Redesigning a nanobody against a Gemmataceae DUF4258 protein

The nanobody covers a surface of this DUF4258 domain-containing protein from Gemmataceae that combines an N-terminal strand, the short loop and helix after it, and a later loop with its flanking strands.

Target: MAQFLWIDWNQAKLAMHHLSTDEVEFAWEHRRDVAEWDEPEPGVESYGRVPNGRWVKIIWRHNGLGDEDLVFVITAYHVPVPPGRINH

Starting nanobody: QVQLQESGGGLVQAGGSLRLSCAASGSSISGDLVGWYRQAPGKEREFVAAISSSGTTNYADSVKGRFTISRDNAKNTVYLQMNSLKPEDTAVYYCAVIGEETGRLKYWGQGTQVTVSS

Modelled complex:
Amino acid sequence: MAQFLWIDWNQAKLAMHHLSTDEVEFAWEHRRDVAEWDEPEPGVESYGRVPNGRWVKIIWRHNGLGDEDLVFVITAYHVPVPPGRINH
Amino acid sequence: QVQLQESGGGLVQAGGSLRLSCAASGSSISGDLVGWYRQAPGKEREFVAAISSSGTTNYADSVKGRFTISRDNAKNTVYLQMNSLKPEDTAVYYCAVIGEETGRLKYWGQGTQVTVSS
């Protein structure tokens, strides 16, 4: 199981979007990674379902040491449908 | 630039306690997220604990209930109280400043050795 770093800043971001940390952790654990970038700052774009079945988009990164040990969520919010390969 | 200096490590018997200190110089860390990491021989560094500028704490599951992170902004210092120590806690302990809006390590201390004998 991943370790999440929750602080006031990123919890406030979730609260703005009416998501709890538990919901985002659940969606993250069952996620599909769609994109990863290094600039202007490293990030991963992922999509997963919260327990009620709604899709959420998660923007997150590792904490710079041992990539799988610590997850920092930058933001997350509900989306109607994740991006598909149809758009190619 | 911030310089971080850890202290308080040493040799202790299993079940014992140690208190680590992370003193910062060059700039205030009172507005920063500060964490402790550790690295055992032959292993990767791992997260131990962090405390935000507002005092919100995070702990690795392996140390919850045994370790307590705290800060004293007047002394520009963060502490890690380690109780009920186990041989598995043997490692070099590092403090680090973490960007609160990025979650990324920014500055890194030099480390202090903790050795827990059985």
């Amino acid at each position: 199981m991943a370790q999440f770093l929750w602080i006031d800043w990123n919890q406030a971001k979730l609260a703005m979007h009416h998501l709890s940390t538990d919901e985002v952790e659940f969606a993250w654990e069952h996620r599909r990674d769609v994109a990863e970038w290094d600039e202007p700052e490293p990030g991963v774009e992922s999509y997963g379902r919260v327990p009620n079945g709604r899709w959420v988009k998660i923007i997150w990164r590792h904490n710079g040491l041992g990539d799988e040990d610590l997850v920092f969520v930058i933001t997350a919010y509900h989306v109607p449908v994740p991006p598909g390969r149809i758009n190619h | 630039q911030v310089q971080l200096q850890e202290s308080g490590g040493g040799l202790v018997q299993a079940g014992g306690s140690l208190r680590l200190s992370c003193a910062a110089s060059g700039s205030s860390i009172s507005g920063d997220l500060v964490g402790w990491y550790r690295q055992a021989p032959g292993k990767e560094r791992e997260f131990v604990a962090a405390i935000s500028s507002s005092g919100t704490t995070n702990y690795a599951d392996s140390v919850k209930g045994r370790f307590t992170i705290s800060r004293d902004n007047a002394k520009n210092t963060v502490y890690l109280q380690m109780n009920s120590l186990k041989p598995e806690d043997t490692a070099v302990y590092y403090c680090a400043v973490i960007g609160e809006e990025t979650g990324r390590l920014k500055y890194w201390g030099q480390g202090t050795q903790v050795t827990v004998s059985s």

Numbering is sequential along each chain, without an antibody scheme. All structures and effects on binding here are a prediction model's estimates, presumably sensible but never measured.

At the outset, the nanobody's CDR2 lies along target Leu5 to Asp8, CDR3 reaches target Ile7, Trp9, Arg61 and Asn63, and the framework covers target Gln3, Leu65 and Leu70. Each step makes substitutions in the template, the best design up to that point, and is compared with it.

Step 1. S52D, in CDR2, is expected to be a much stronger binder than the starting design. Ser52 simply rests against target Ile7. Aspartate keeps that contact and adds a hydrogen bond to the backbone of target Asp8. Two acids now sit close together, but the backbone bond apparently outweighs their repulsion. This variant becomes the template.

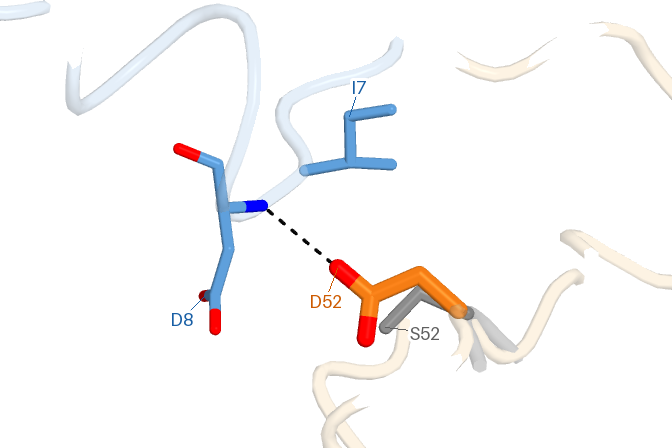
S52D beside target Ile7 and Asp8, with the old side chain in gray, the new one in orange and target residues in blue. In every panel, a dashed line is a polar contact in that particular model; a bond that most other predictions lack is treated as absent in the text.

Step 2. D52M, at the same CDR2 position, comes out far behind in the prediction. The model no longer places the nanobody with confidence, so there are no new contacts to read. Methionine is longer and cannot replace the carboxylate's bond to the target Asp8 backbone, a likely cause. Asp52 stays.

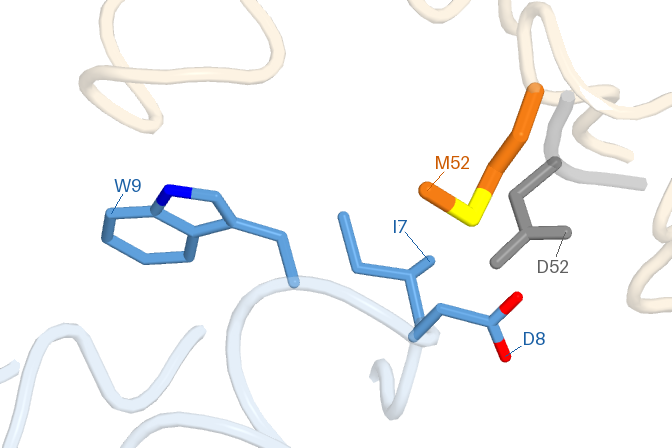
D52M with target Ile7, Asp8 and Trp9.

Step 3. With N58F in CDR2, the design scores far below the template. Asn58 lies against target Leu5 and hydrogen-bonds to the backbone of target Trp6, whereas the phenylalanine variant has no reliable docking. The ring may be too bulky, and it offers the backbone no polar partner. Asn58 is kept.

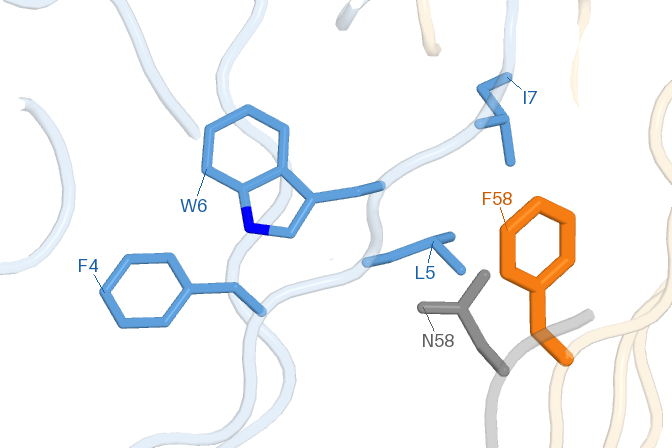
N58F with target Phe4, Leu5, Trp6 and Ile7.

Step 4. D52F is expected to be a much weaker binder. Again the binding geometry is uncertain. An aromatic ring might seem a good neighbor for target Ile7, but this CDR2 position seems to need something compact and polar beside the target Asp8 backbone. The template is unchanged.

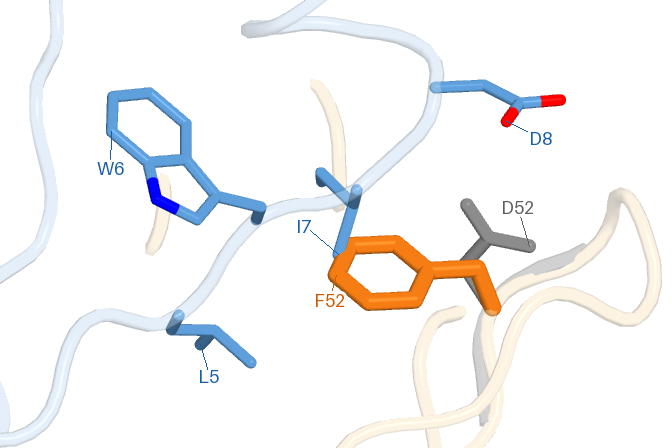
D52F laid onto the earlier design's pose, with target Leu5, Trp6, Ile7 and Asp8.

Step 5. R104W, in CDR3, scores about level with the template. Arg104 forms a salt bridge with target Glu41 but also presses against the like-charged target Arg61. Tryptophan spreads over target Glu41, Pro42, Arg61, Asn63 and Gly64, and the nanobody's Leu105 gains contacts, including a backbone-to-backbone hydrogen bond with target Asn63. These gains may just offset the lost salt bridge, and Arg104 remains.

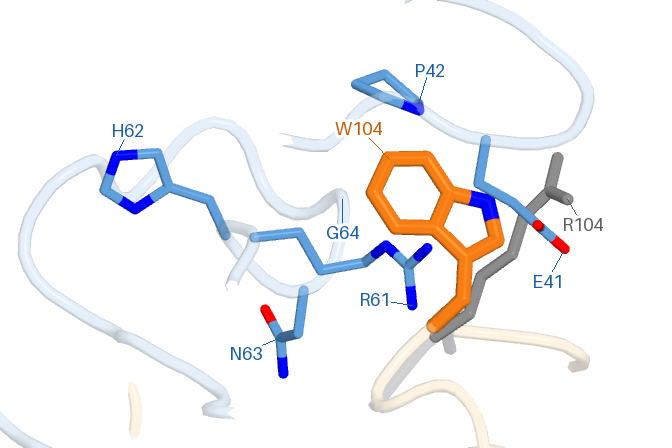
R104W with target Glu41, Pro42, Arg61, Asn63 and Gly64.

Step 6. The prediction puts G103H, in CDR3, far behind. The backbone of Gly103 hydrogen-bonds to target Arg61 and Asn63. With histidine, the Asn63 bond goes, the side chain meets target Phe72, and the nanobody shifts, losing the contact between its Arg45 and target Leu65. Glycine probably lets the loop approach more closely, and it is retained.

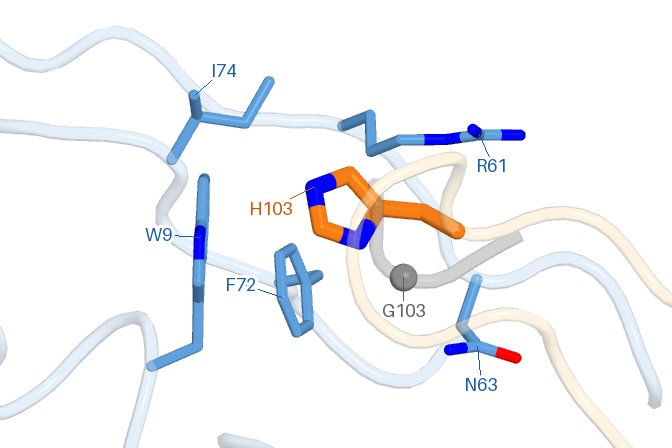
G103H with target Trp9, Arg61, Asn63 and Phe72.

Step 7. D52N in CDR2, together with E101D and G103R in CDR3, scores far below the template. No dependable complex emerges. The substitutions alter the group that bonds to the target Asp8 backbone, shorten the side chain on target Trp9, and put bulk beside target Arg61 and Asn63. Step 6 makes Arg103 a suspect, but the three effects cannot be separated, and none is carried forward.

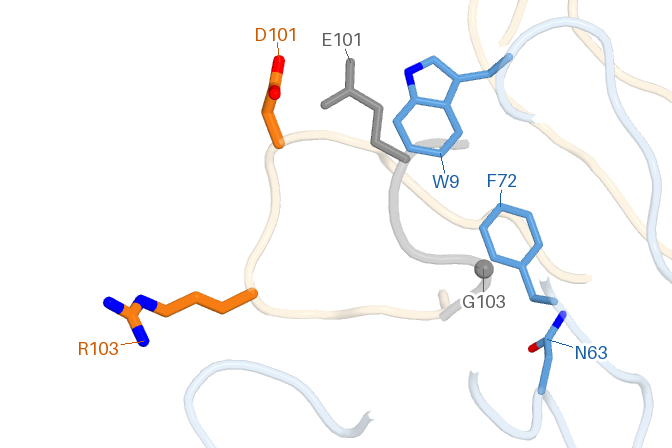
G103R and E101D laid onto the earlier design's pose, with target Trp9, Asn63 and Phe72.

Step 8. Combining D52S in CDR2 with I98L and R104L in CDR3 gives what is expected to be a weaker binder. Ser52 still touches target Ile7 but loses the bond to the target Asp8 backbone. Leu98, like the isoleucine before it, only grazes the target. Leu104 lies against target Glu41, Pro42 and Arg61 without a salt bridge. In the framework, Phe47 gains a backbone bond to target Glu68, while Glu44 nears the like-charged target Asp67. Undoing step 1 plausibly contributes, though it is not isolated here. The template stands.

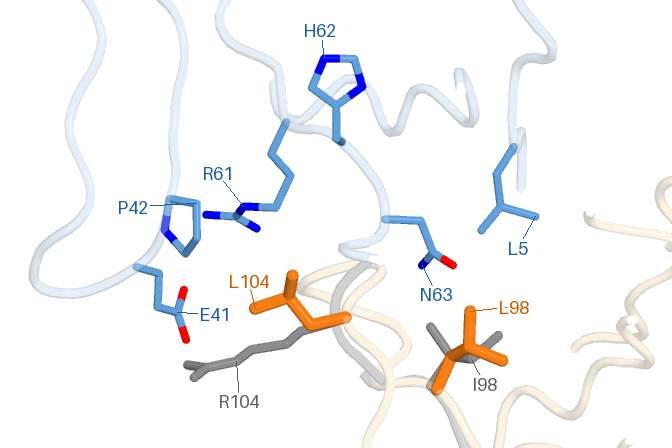
R104L and I98L with target Leu5, Glu41, Pro42, Arg61 and Asn63.

Step 9. D52S and S54R in CDR2, with E101K in CDR3, come out behind in the prediction. Ser52 hydrogen-bonds to target Asp8, but no longer to its backbone. Arg54 trades serine's hydrogen bond to that same aspartate for simple contact, and Lys101 lies on target Trp9 as glutamate did. The nanobody's Arg45 also leaves target Leu65. This set shares the loss of Asp52 with step 8, which is suggestive without settling the cause, and it is dropped.

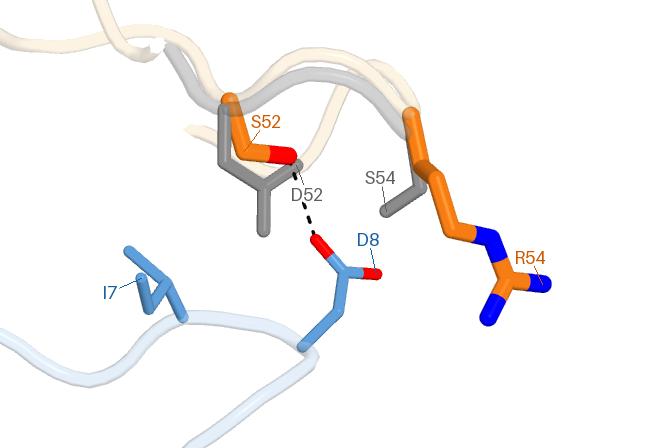
D52S and S54R with target Ile7 and Asp8.

Step 10. S54T, in CDR2, comes out even with the template in the prediction. Threonine touches target Asp8 without making serine's hydrogen bond, suggesting that this bond contributes little. Ser54 stays.

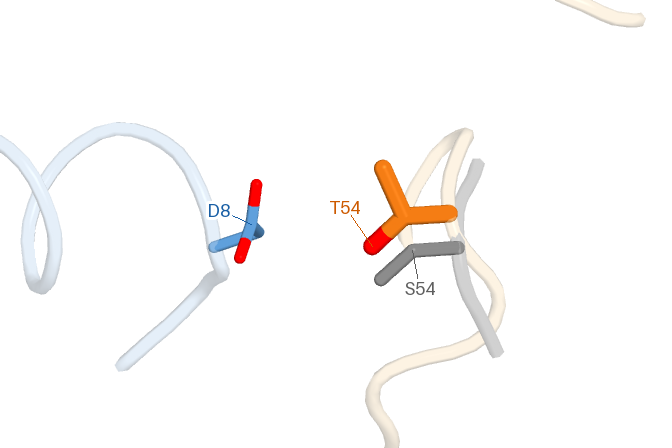
S54T with target Asp8.

Step 11. L33M, in CDR1, is expected to bind about as well as the template. Here leucine contacts target Ile7, and methionine reaches target Leu5 as well. Either hydrophobic side chain seems to suit this nonpolar patch, and Leu33 is kept.

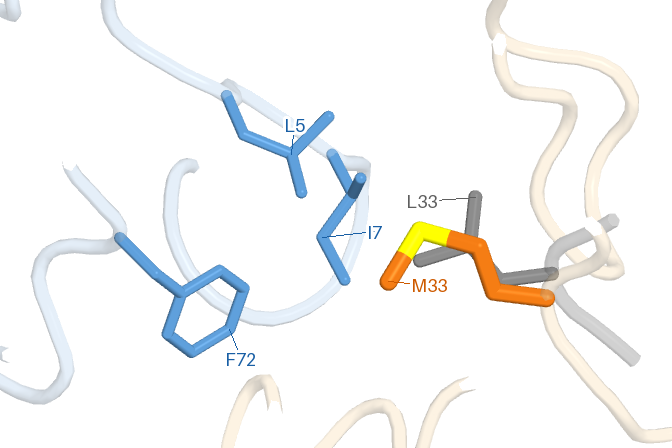
L33M with target Leu5, Ile7 and Phe72.

Step 12. For E101D alone, in CDR3, the design scores much the same as the template. The shorter acid still rests on target Trp9. Elsewhere, the nanobody's Leu105 picks up target Asn63 while its Arg45 loses target Leu65. This substitution is therefore unlikely to explain step 7 by itself. Glu101 remains.

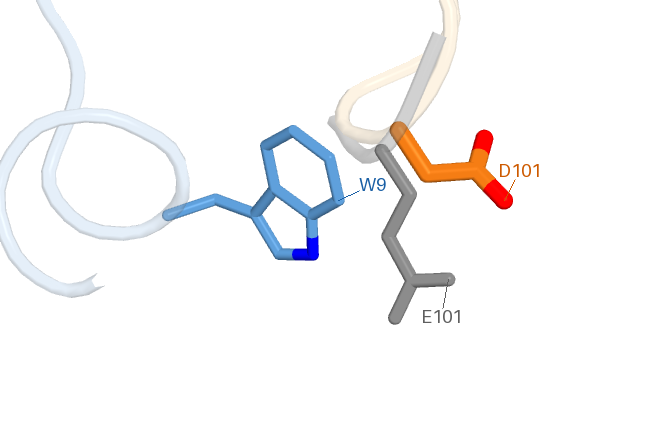
E101D with target Trp9.

Step 13. R104K, in CDR3, comes out ahead in the prediction. Lysine preserves the salt bridge with target Glu41 and no longer crowds target Arg61. As in step 12, the nanobody's Leu105 gains target Asn63 and its Arg45 loses target Leu65, so that exchange probably does not explain the result. The likelier reason is that lysine avoids the repulsion while keeping the attraction, which tryptophan and leucine gave up. The variant with Lys104 is now the template.

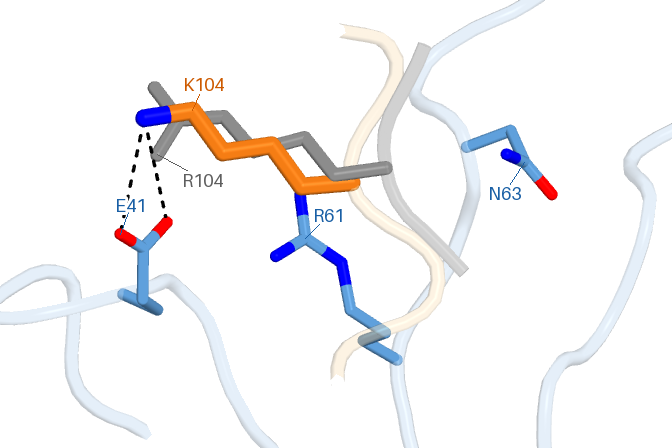
R104K with target Glu41, Arg61 and Asn63.

Step 14. G103T, in CDR3, is expected to be a far weaker binder. Glycine's backbone bond to target Asn63 gives way to a hydrogen bond with target Arg61 and contacts with target Asn63 and Phe72. The nanobody shifts, pulling its Leu33 off target Ile7 and its Leu105 off target Asn63. Even a modest side chain seems to displace the interface, so Gly103 stays.

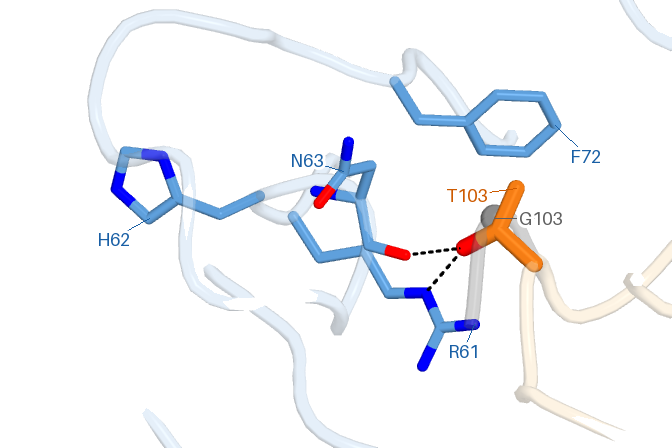
G103T with target Arg61, His62, Asn63 and Phe72.

Step 15. T56V, in CDR2, scores on a par with the template. Valine has threonine's shape without the hydroxyl, so a hydrogen bond to target Asp8 becomes a nonpolar contact. That bond appears dispensable, but with nothing gained the template keeps Thr56.

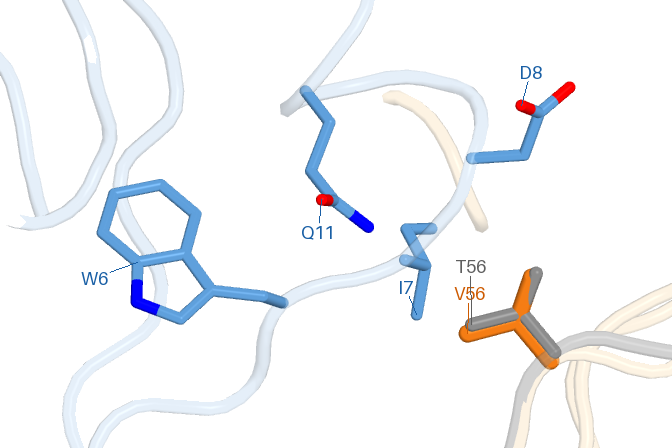
T56V with target Trp6, Ile7, Asp8 and Gln11.

Step 16. S54R on its own, in CDR2, leaves the prediction essentially unchanged. Arginine gives up serine's hydrogen bond and lies against target Asp8, forming no salt bridge despite the opposite charges. The position evidently has room for a long side chain, but the substitution is not adopted.

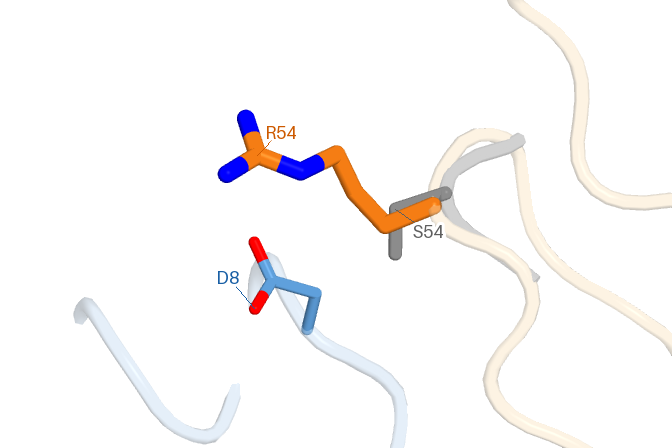
S54R with target Asp8.

Step 17. S54R and T56V in CDR2, joined by G99E in CDR3, score above the template. Both hydroxyl bonds to target Asp8 are gone, and Arg54 now forms a salt bridge with it. Val56 only brushes target Trp6, Ile7, Asp8 and Gln11, and the nanobody's Leu105 loses target Asn63. Glu99, like the glycine it replaces, has no consistent target contact. The salt bridge is an appealing explanation, but S54R and T56V are each neutral alone and G99E is never tried separately, so the gain belongs to the combination. All three are carried forward.

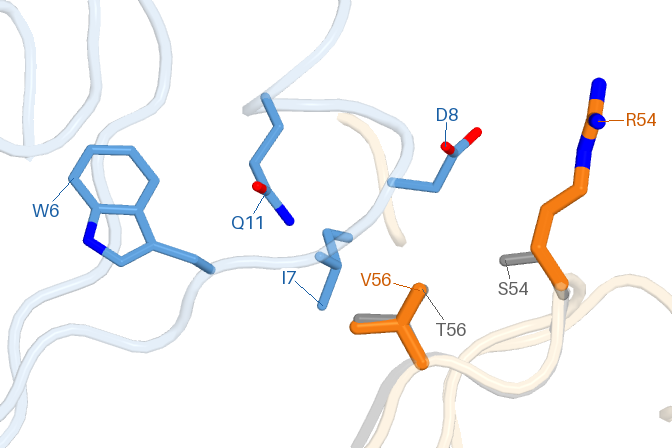
T56V and S54R with target Trp6, Ile7, Asp8 and Gln11.

The best design overall carries S52D, S54R, T56V, G99E and R104K. It has a confidently modelled interface and is expected to be a much stronger binder than the starting nanobody.

Final nanobody: QVQLQESGGGLVQAGGSLRLSCAASGSSISGDLVGWYRQAPGKEREFVAAIDSRGVTNYADSVKGRFTISRDNAKNTVYLQMNSLKPEDTAVYYCAVIEEETGKLKYWGQGTQVTVSS

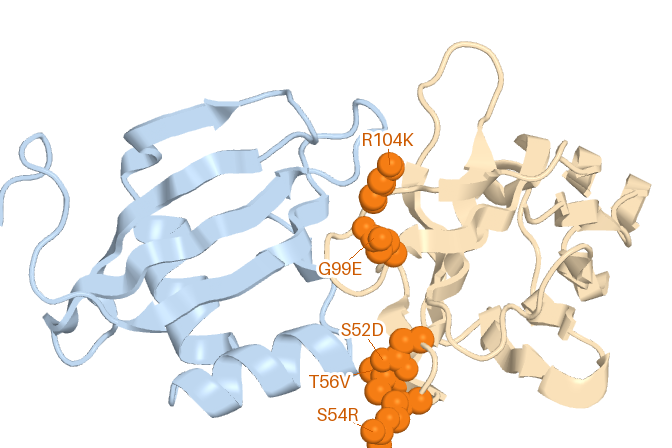
The whole final complex, with the target in pale blue, the nanobody in pale orange and the side chains that differ from the start as orange spheres.

What the predictions favor on this target is, first, short polar side chains that bond to its backbone: nanobody Asp52 at target Asp8, and Asn58 at target Trp6. They also favor positive charges that pair with the target's acids, namely Lys104 at target Glu41, clear of target Arg61, and Arg54 at target Asp8 when accompanied by Val56 and Glu99. Around these, nanobody Leu33 and Glu100 cover target Ile7, Phe47 covers target Gln3 and Leu70, and Tyr37, Arg45, Leu105 and Trp108 surround target Leu65. Of those supporting positions only 33 is varied, and it accepts leucine or methionine. Nanobody positions 54, 56 and 101 also tolerate the single substitutions tried. The changes to avoid are large hydrophobic residues at nanobody position 52, an aromatic ring at 58, and replacing Gly103, where every side chain tried accompanies a displaced or uncertain complex.